# Mutating a nanobody against a DUF4382 protein

The target is a DUF4382 domain-containing protein from Flavipsychrobacter stenotrophus.

Target sequence: MTLFIWSSCTKAEKNVTEQPTNELLTTVQLKAVNTQDPTDTPSAKWVSIPGGSLDTSNAVLYLKNSAVYDLSVIFLDESKTPASDITADIRARGNYHLVCFGISGALSLGIVPTDHDTNSPSLPIGLRNRVTTNLIGTGNLEVTLHHQPNVKNGDCAPGSIDADVNFRVHVD

Starting nanobody, numbered sequentially like the target: EVQLVESGGGLVQAGGSLRLSCVASGITISISAMAWYRQPPGNERDWVATIIGDIIDYADSVKGRFTVSRDNAKNTLYLQMNSLEPEDTATYYCWDANRYIWGQGTLVTVSS

All structures and binding outcomes here were computed rather than measured.

## 1. Y100L

For binding the target, Y100L was predicted to be highly detrimental. In the binder's CDR3, Y100 had rested against target C100 and C156 and hydrogen-bonded to the backbone of F101. Leucine has neither ring nor hydroxyl, and the mutant could not be placed reliably. The starting design remained the reference.

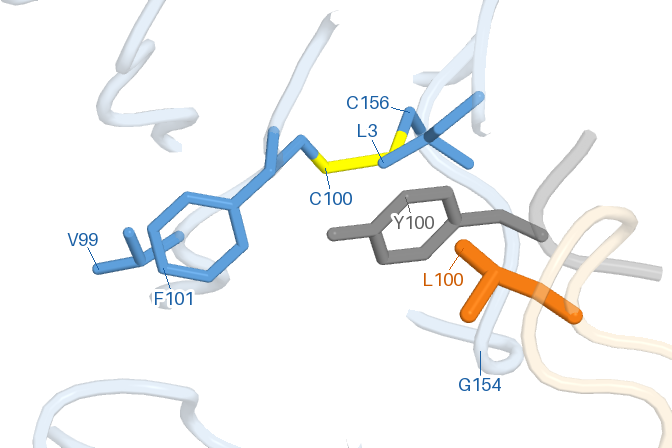
Y100L near target C100, F101 and C156, with the old side chain gray, the new one orange and target residues blue. Each close-up shows one of several predicted models, with close polar atoms joined by dashes; the discussion ignores those that don't recur across predictions.

## 2. A33M

With A33M, the binder ended up with much worse predicted binding. A33, in CDR1, had only grazed target L109 and G110. The methionine mutant had no dependable binding geometry, perhaps because a long side chain did not fit there.

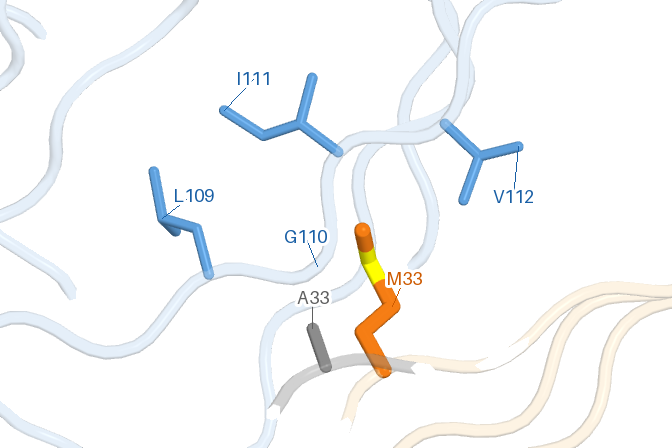
A33M beside target L109, G110, I111 and V112.

## 3. I56T

I56T was expected to improve binding greatly, and it became the reference. Neither side chain at this CDR2 position kept contact with the target, although binder W47 gained packing against target T114. A smaller, polar residue may have helped indirectly, but the contacts did not explain so large a gain.

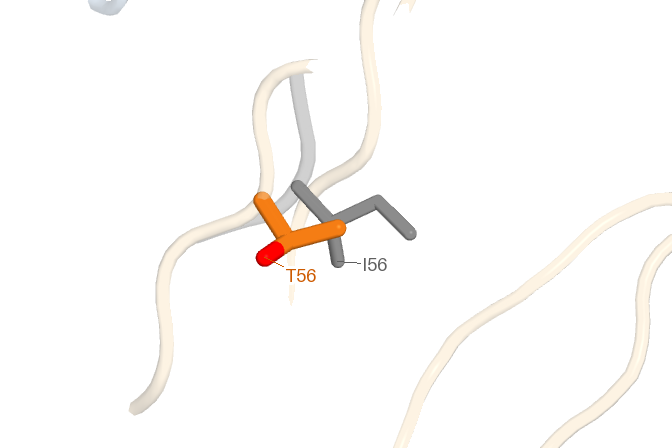
I56T, with no target residue close enough to draw.

## 4. A33V

Predicted affinity with A33V declined from the reference. Valine turned alanine's glancing contact with target L109 and G110 into packing on G110. Since methionine had also fared poorly, this spot probably had little room, and closer contact may have meant crowding.

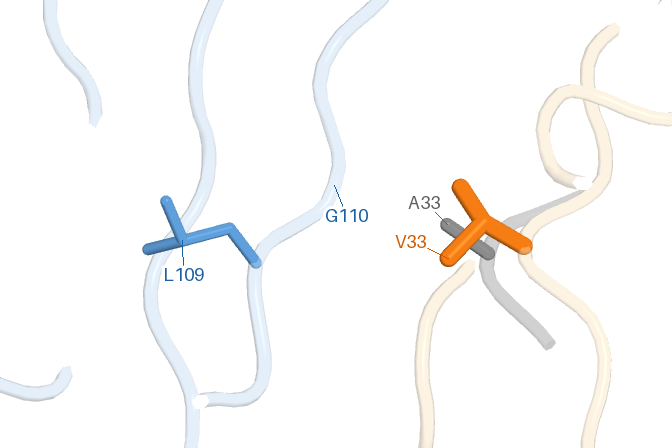
A33V beside target L109 and G110.

## 5. Y100L

With Y100L, now on the I56T background, the modelled complex seemed far more loosely bound. Tyrosine's packing on target C100 and C156 and its hydrogen bond to F101 again gave way to an uncertain placement. Leucine's hydrophobicity was apparently no substitute.

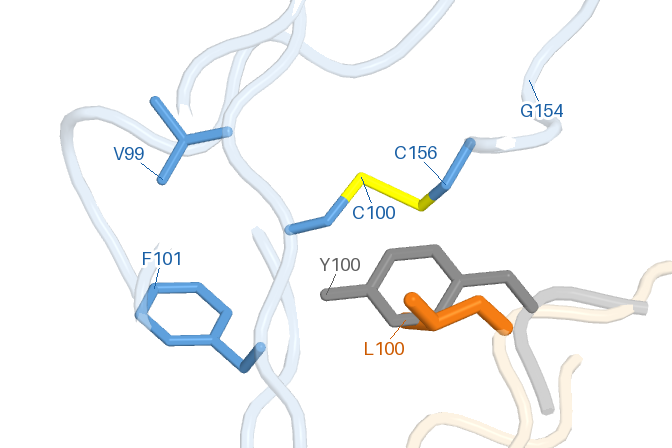
Y100L near target V99, C100, F101 and C156.

## 6. I52Y

As far as predicted binding went, I52Y was detrimental. I52, in CDR2, had packed against target L109, T132 and N134. Tyrosine kept these, reached S108 and G110, and hydrogen-bonded to S108. Binder A33 and D57 gained packing on target G110 and R130, respectively, while binder I55 lost target N134. The new hydrogen bond may not have repaid the cost of taking a hydroxyl out of water.

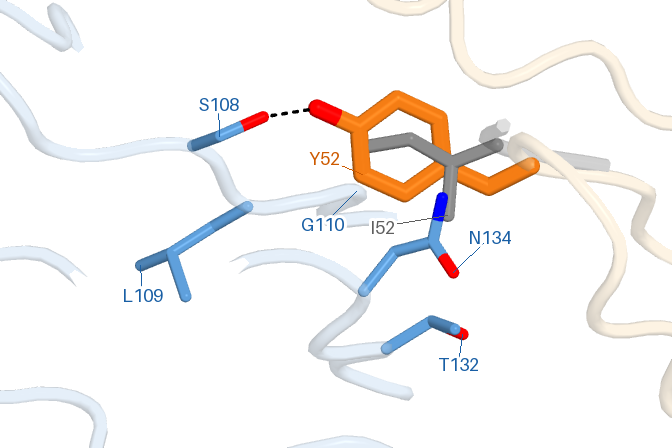
I52Y with target S108, L109, G110, T132 and N134.

## 7. W95Y

With W95Y, the binder came out binding better in the prediction. W95, in CDR3, had lain against target V112 and P113, whereas tyrosine only brushed P113. Binder framework residue Y37, however, gained packing on that proline, so the smaller ring may have let its neighbour settle closer. The reference became I56T+W95Y.

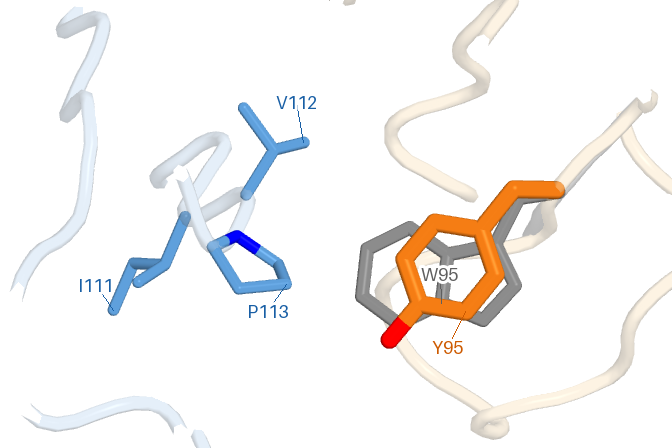
W95Y near target I111, V112 and P113.

## 8. D57Y

D57Y was expected to weaken binding severely. D57, in CDR2, had packed against target V68 and formed a salt bridge with R130. Tyrosine removed the negative charge and added bulk, and no reliable complex emerged. The charge pair was probably an important anchor.

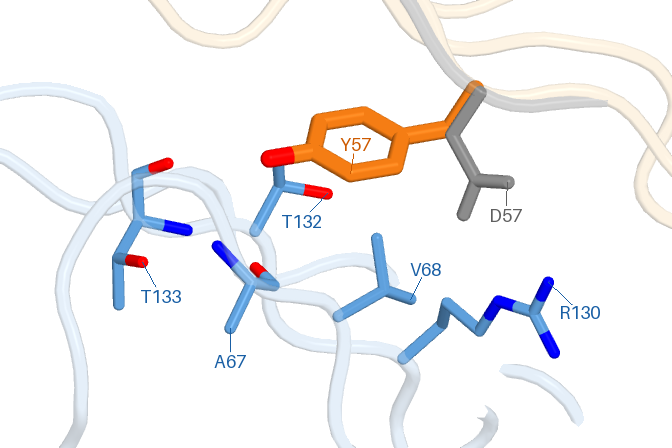
D57Y laid onto the earlier design's pose, near target V68, R130 and T132.

## 9. Y100F

Y100F brought a decline in predicted affinity. Phenylalanine stayed against target C100 and C156 and also packed on F101, but tyrosine's hydrogen bond to the F101 backbone was gone. Taken with the larger losses for leucine, this suggested that both ring and hydroxyl contributed.

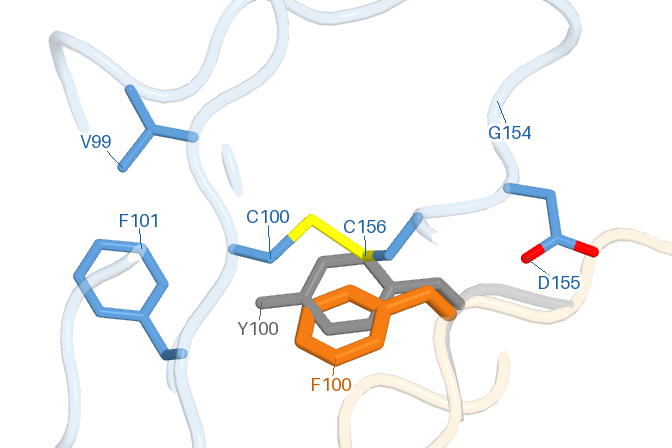
Y100F near target C100, F101 and C156.

## 10. A97K

With A97K, the predicted complex appeared much more loosely bound. A97, in CDR3, had lightly touched target I111 and V112, and the lysine mutant had no trustworthy placement. A long, charged side chain was probably hard to accommodate beside these nonpolar residues.

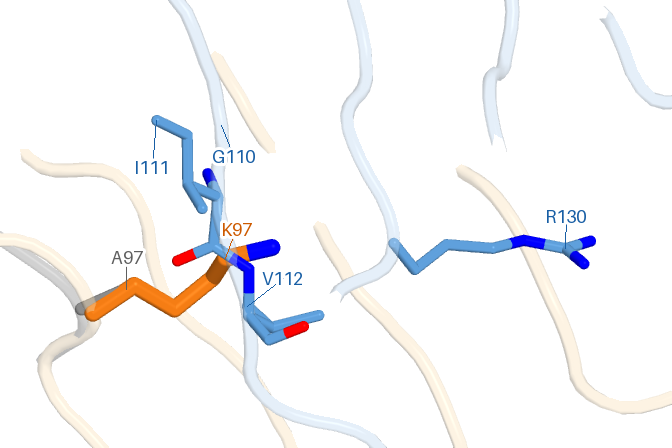
A97K laid onto the earlier design's pose, near target I111, V112 and R130.

## 11. I52A

For target binding, I52A was computed to be detrimental. Alanine kept isoleucine's packing on target T132 and made a backbone hydrogen bond to N134, but no longer packed on L109 or N134. Binder A33, I55 and D57 gained packing on target G110, S66 and R130, respectively. These gains apparently could not replace the lost nonpolar bulk.

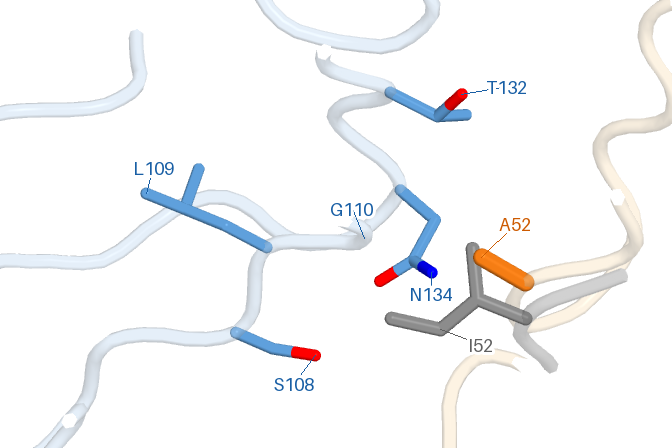
I52A near target L109, T132 and N134.

## 12. D57P

D57P left the binder with far worse predicted binding. Aspartate had touched target V68 and paired with R130; with proline, the model found no convincing arrangement. Proline also constrains the backbone, but its shared outcome with tyrosine pointed to the missing charge.

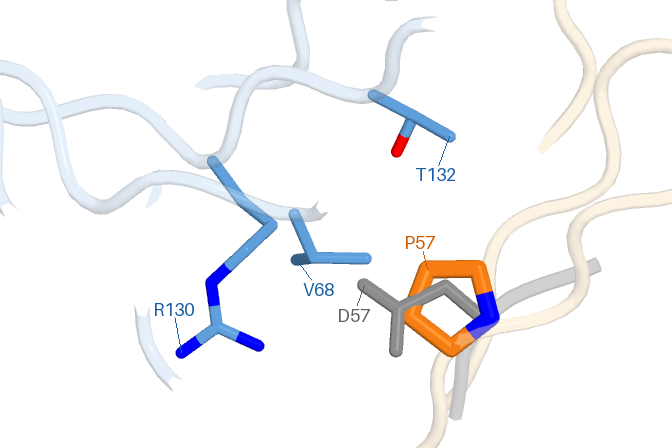
D57P near target V68, R130 and T132.

## 13. I52Y

On the I56T+W95Y background, I52Y was expected to leave binding about as it was. Tyrosine again added target S108 and G110 to isoleucine's contacts, with a hydrogen bond to S108. Binder A33 gained target G110, while binder I55 lost target N134. In the framework, Y37 and the R45 backbone engaged target H116, but E44 lost it and Q39 lost target P121.

The reference was unchanged. The same local contacts had earlier accompanied a loss, so the outcome seemed to depend on the background.

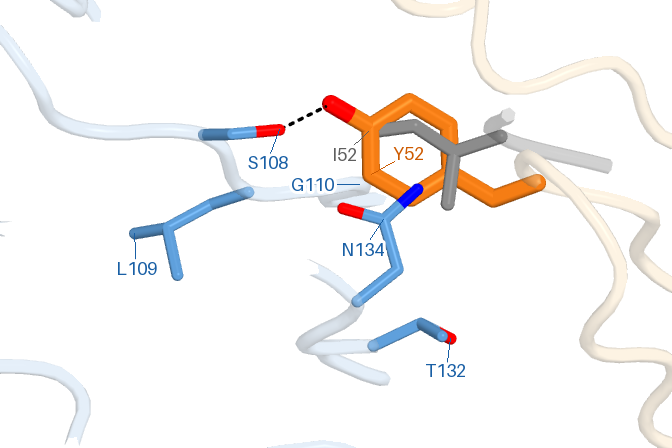
I52Y beside target S108, L109, G110, T132 and N134.

## 14. N98G

Predicted affinity with N98G fell below that of the reference. N98, in CDR3, had only skimmed target I103, and glycine made no lasting contact. So faint a contact hardly explained the decline; glycine may also have made the loop more flexible.

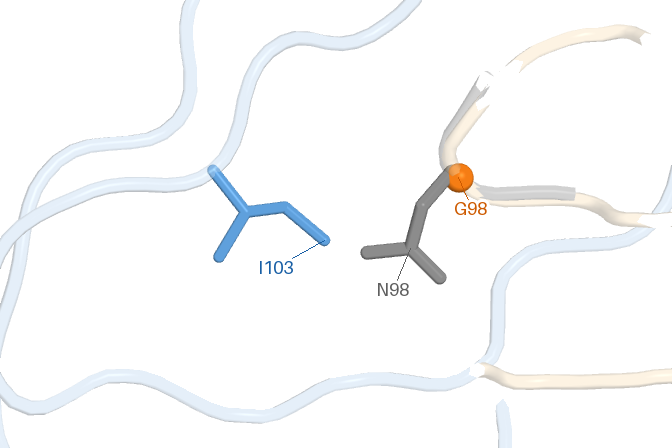
N98G near target I103.

## 15. G53M

With G53M, the modelled complex looked far more loosely bound. G53, in CDR2, had just reached target N134. Methionine packed against it, but binder framework residues Q39 and W102 lost target P121 and G154, respectively. Extra bulk may have shifted the whole binder, or the loop may have needed glycine's backbone freedom.

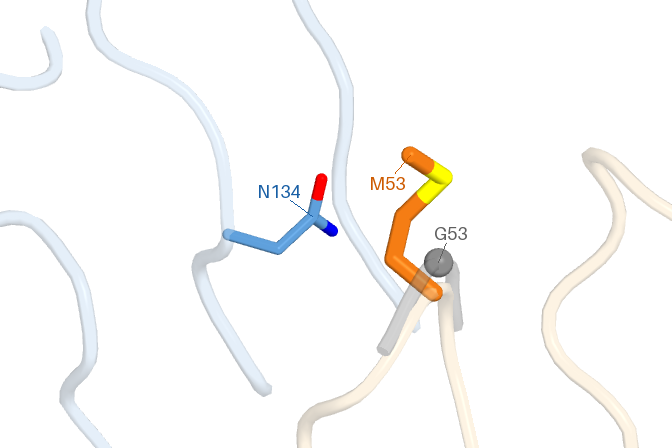
G53M beside target N134.

## 16. I52F

For binding the target, I52F was predicted to be beneficial, and it joined the reference. Phenylalanine kept isoleucine's packing on target L109, T132 and N134 and extended it to S108 and G110. Binder A33 and D57 gained packing on target G110 and R130, while binder W102 lost target G154.

The ring covered the same patch as tyrosine, without a hydroxyl to accommodate and without costing binder I55 its contact with N134. Broad, nonpolar coverage seemed to suit this site.

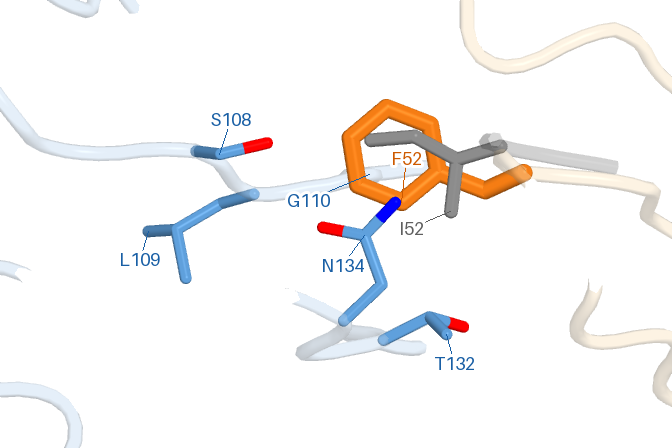
I52F with target S108, L109, G110, T132 and N134.

## 17. T50G

With T50G, predicted binding ended up about as good as before. T50, in CDR2, had only grazed target V112, and glycine made no stable contact. Binder Y37 took over packing on V112 from W47, and binder R45 gained target P121. Threonine seemed to contribute little, but the reference retained it.

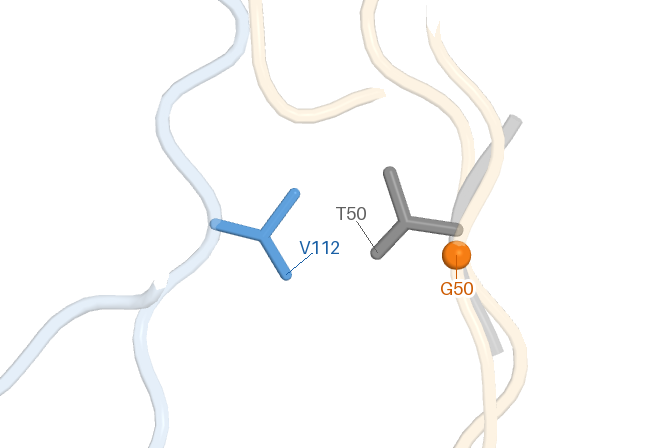
T50G near target V112.

## What this target wants from a binder

The best design carried I52F+I56T+W95Y. It was predicted to bind far better than the start, with a confidently modelled interface.

Final sequence: EVQLVESGGGLVQAGGSLRLSCVASGITISISAMAWYRQPPGNERDWVATIFGDITDYADSVKGRFTVSRDNAKNTLYLQMNSLEPEDTATYYCYDANRYIWGQGTLVTVSS

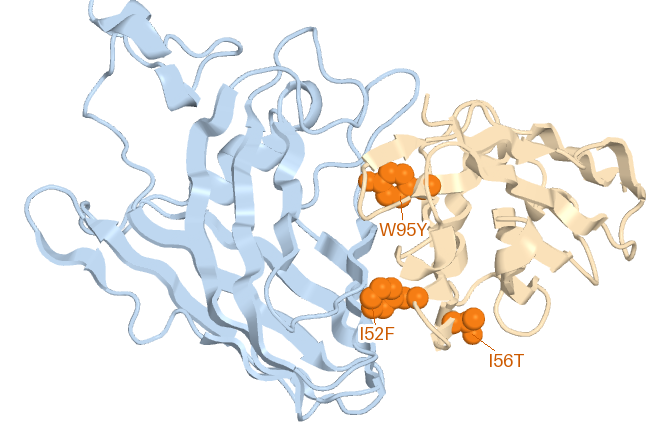
The final complex, with the target pale blue, the binder pale orange and side chains that differ from the start as orange spheres.

The predictions favored three main contacts. Binder position 100 did best with tyrosine, which packed on target C100 and C156 and hydrogen-bonded to the F101 backbone. Position 57 did best with aspartate, paired with target R130. Position 52 preferred phenylalanine, spread over target S108, L109, G110, T132 and N134. Tyrosine was also favored over tryptophan at binder position 95, beside target P113, and threonine over isoleucine at 56, away from direct contact.

The binder's framework supplied much of the remaining interface, although these positions were not mutated. Y37 engaged target P113, E44 and R45 met S122, W47 covered V112, T114 and R130, and W102 lay against P124.

The predictions argued against larger side chains at binder A33 and G53, lysine at 97, glycine at 98 and alanine at 52. They also disfavored giving up the charge at 57 or the ring or hydroxyl at 100.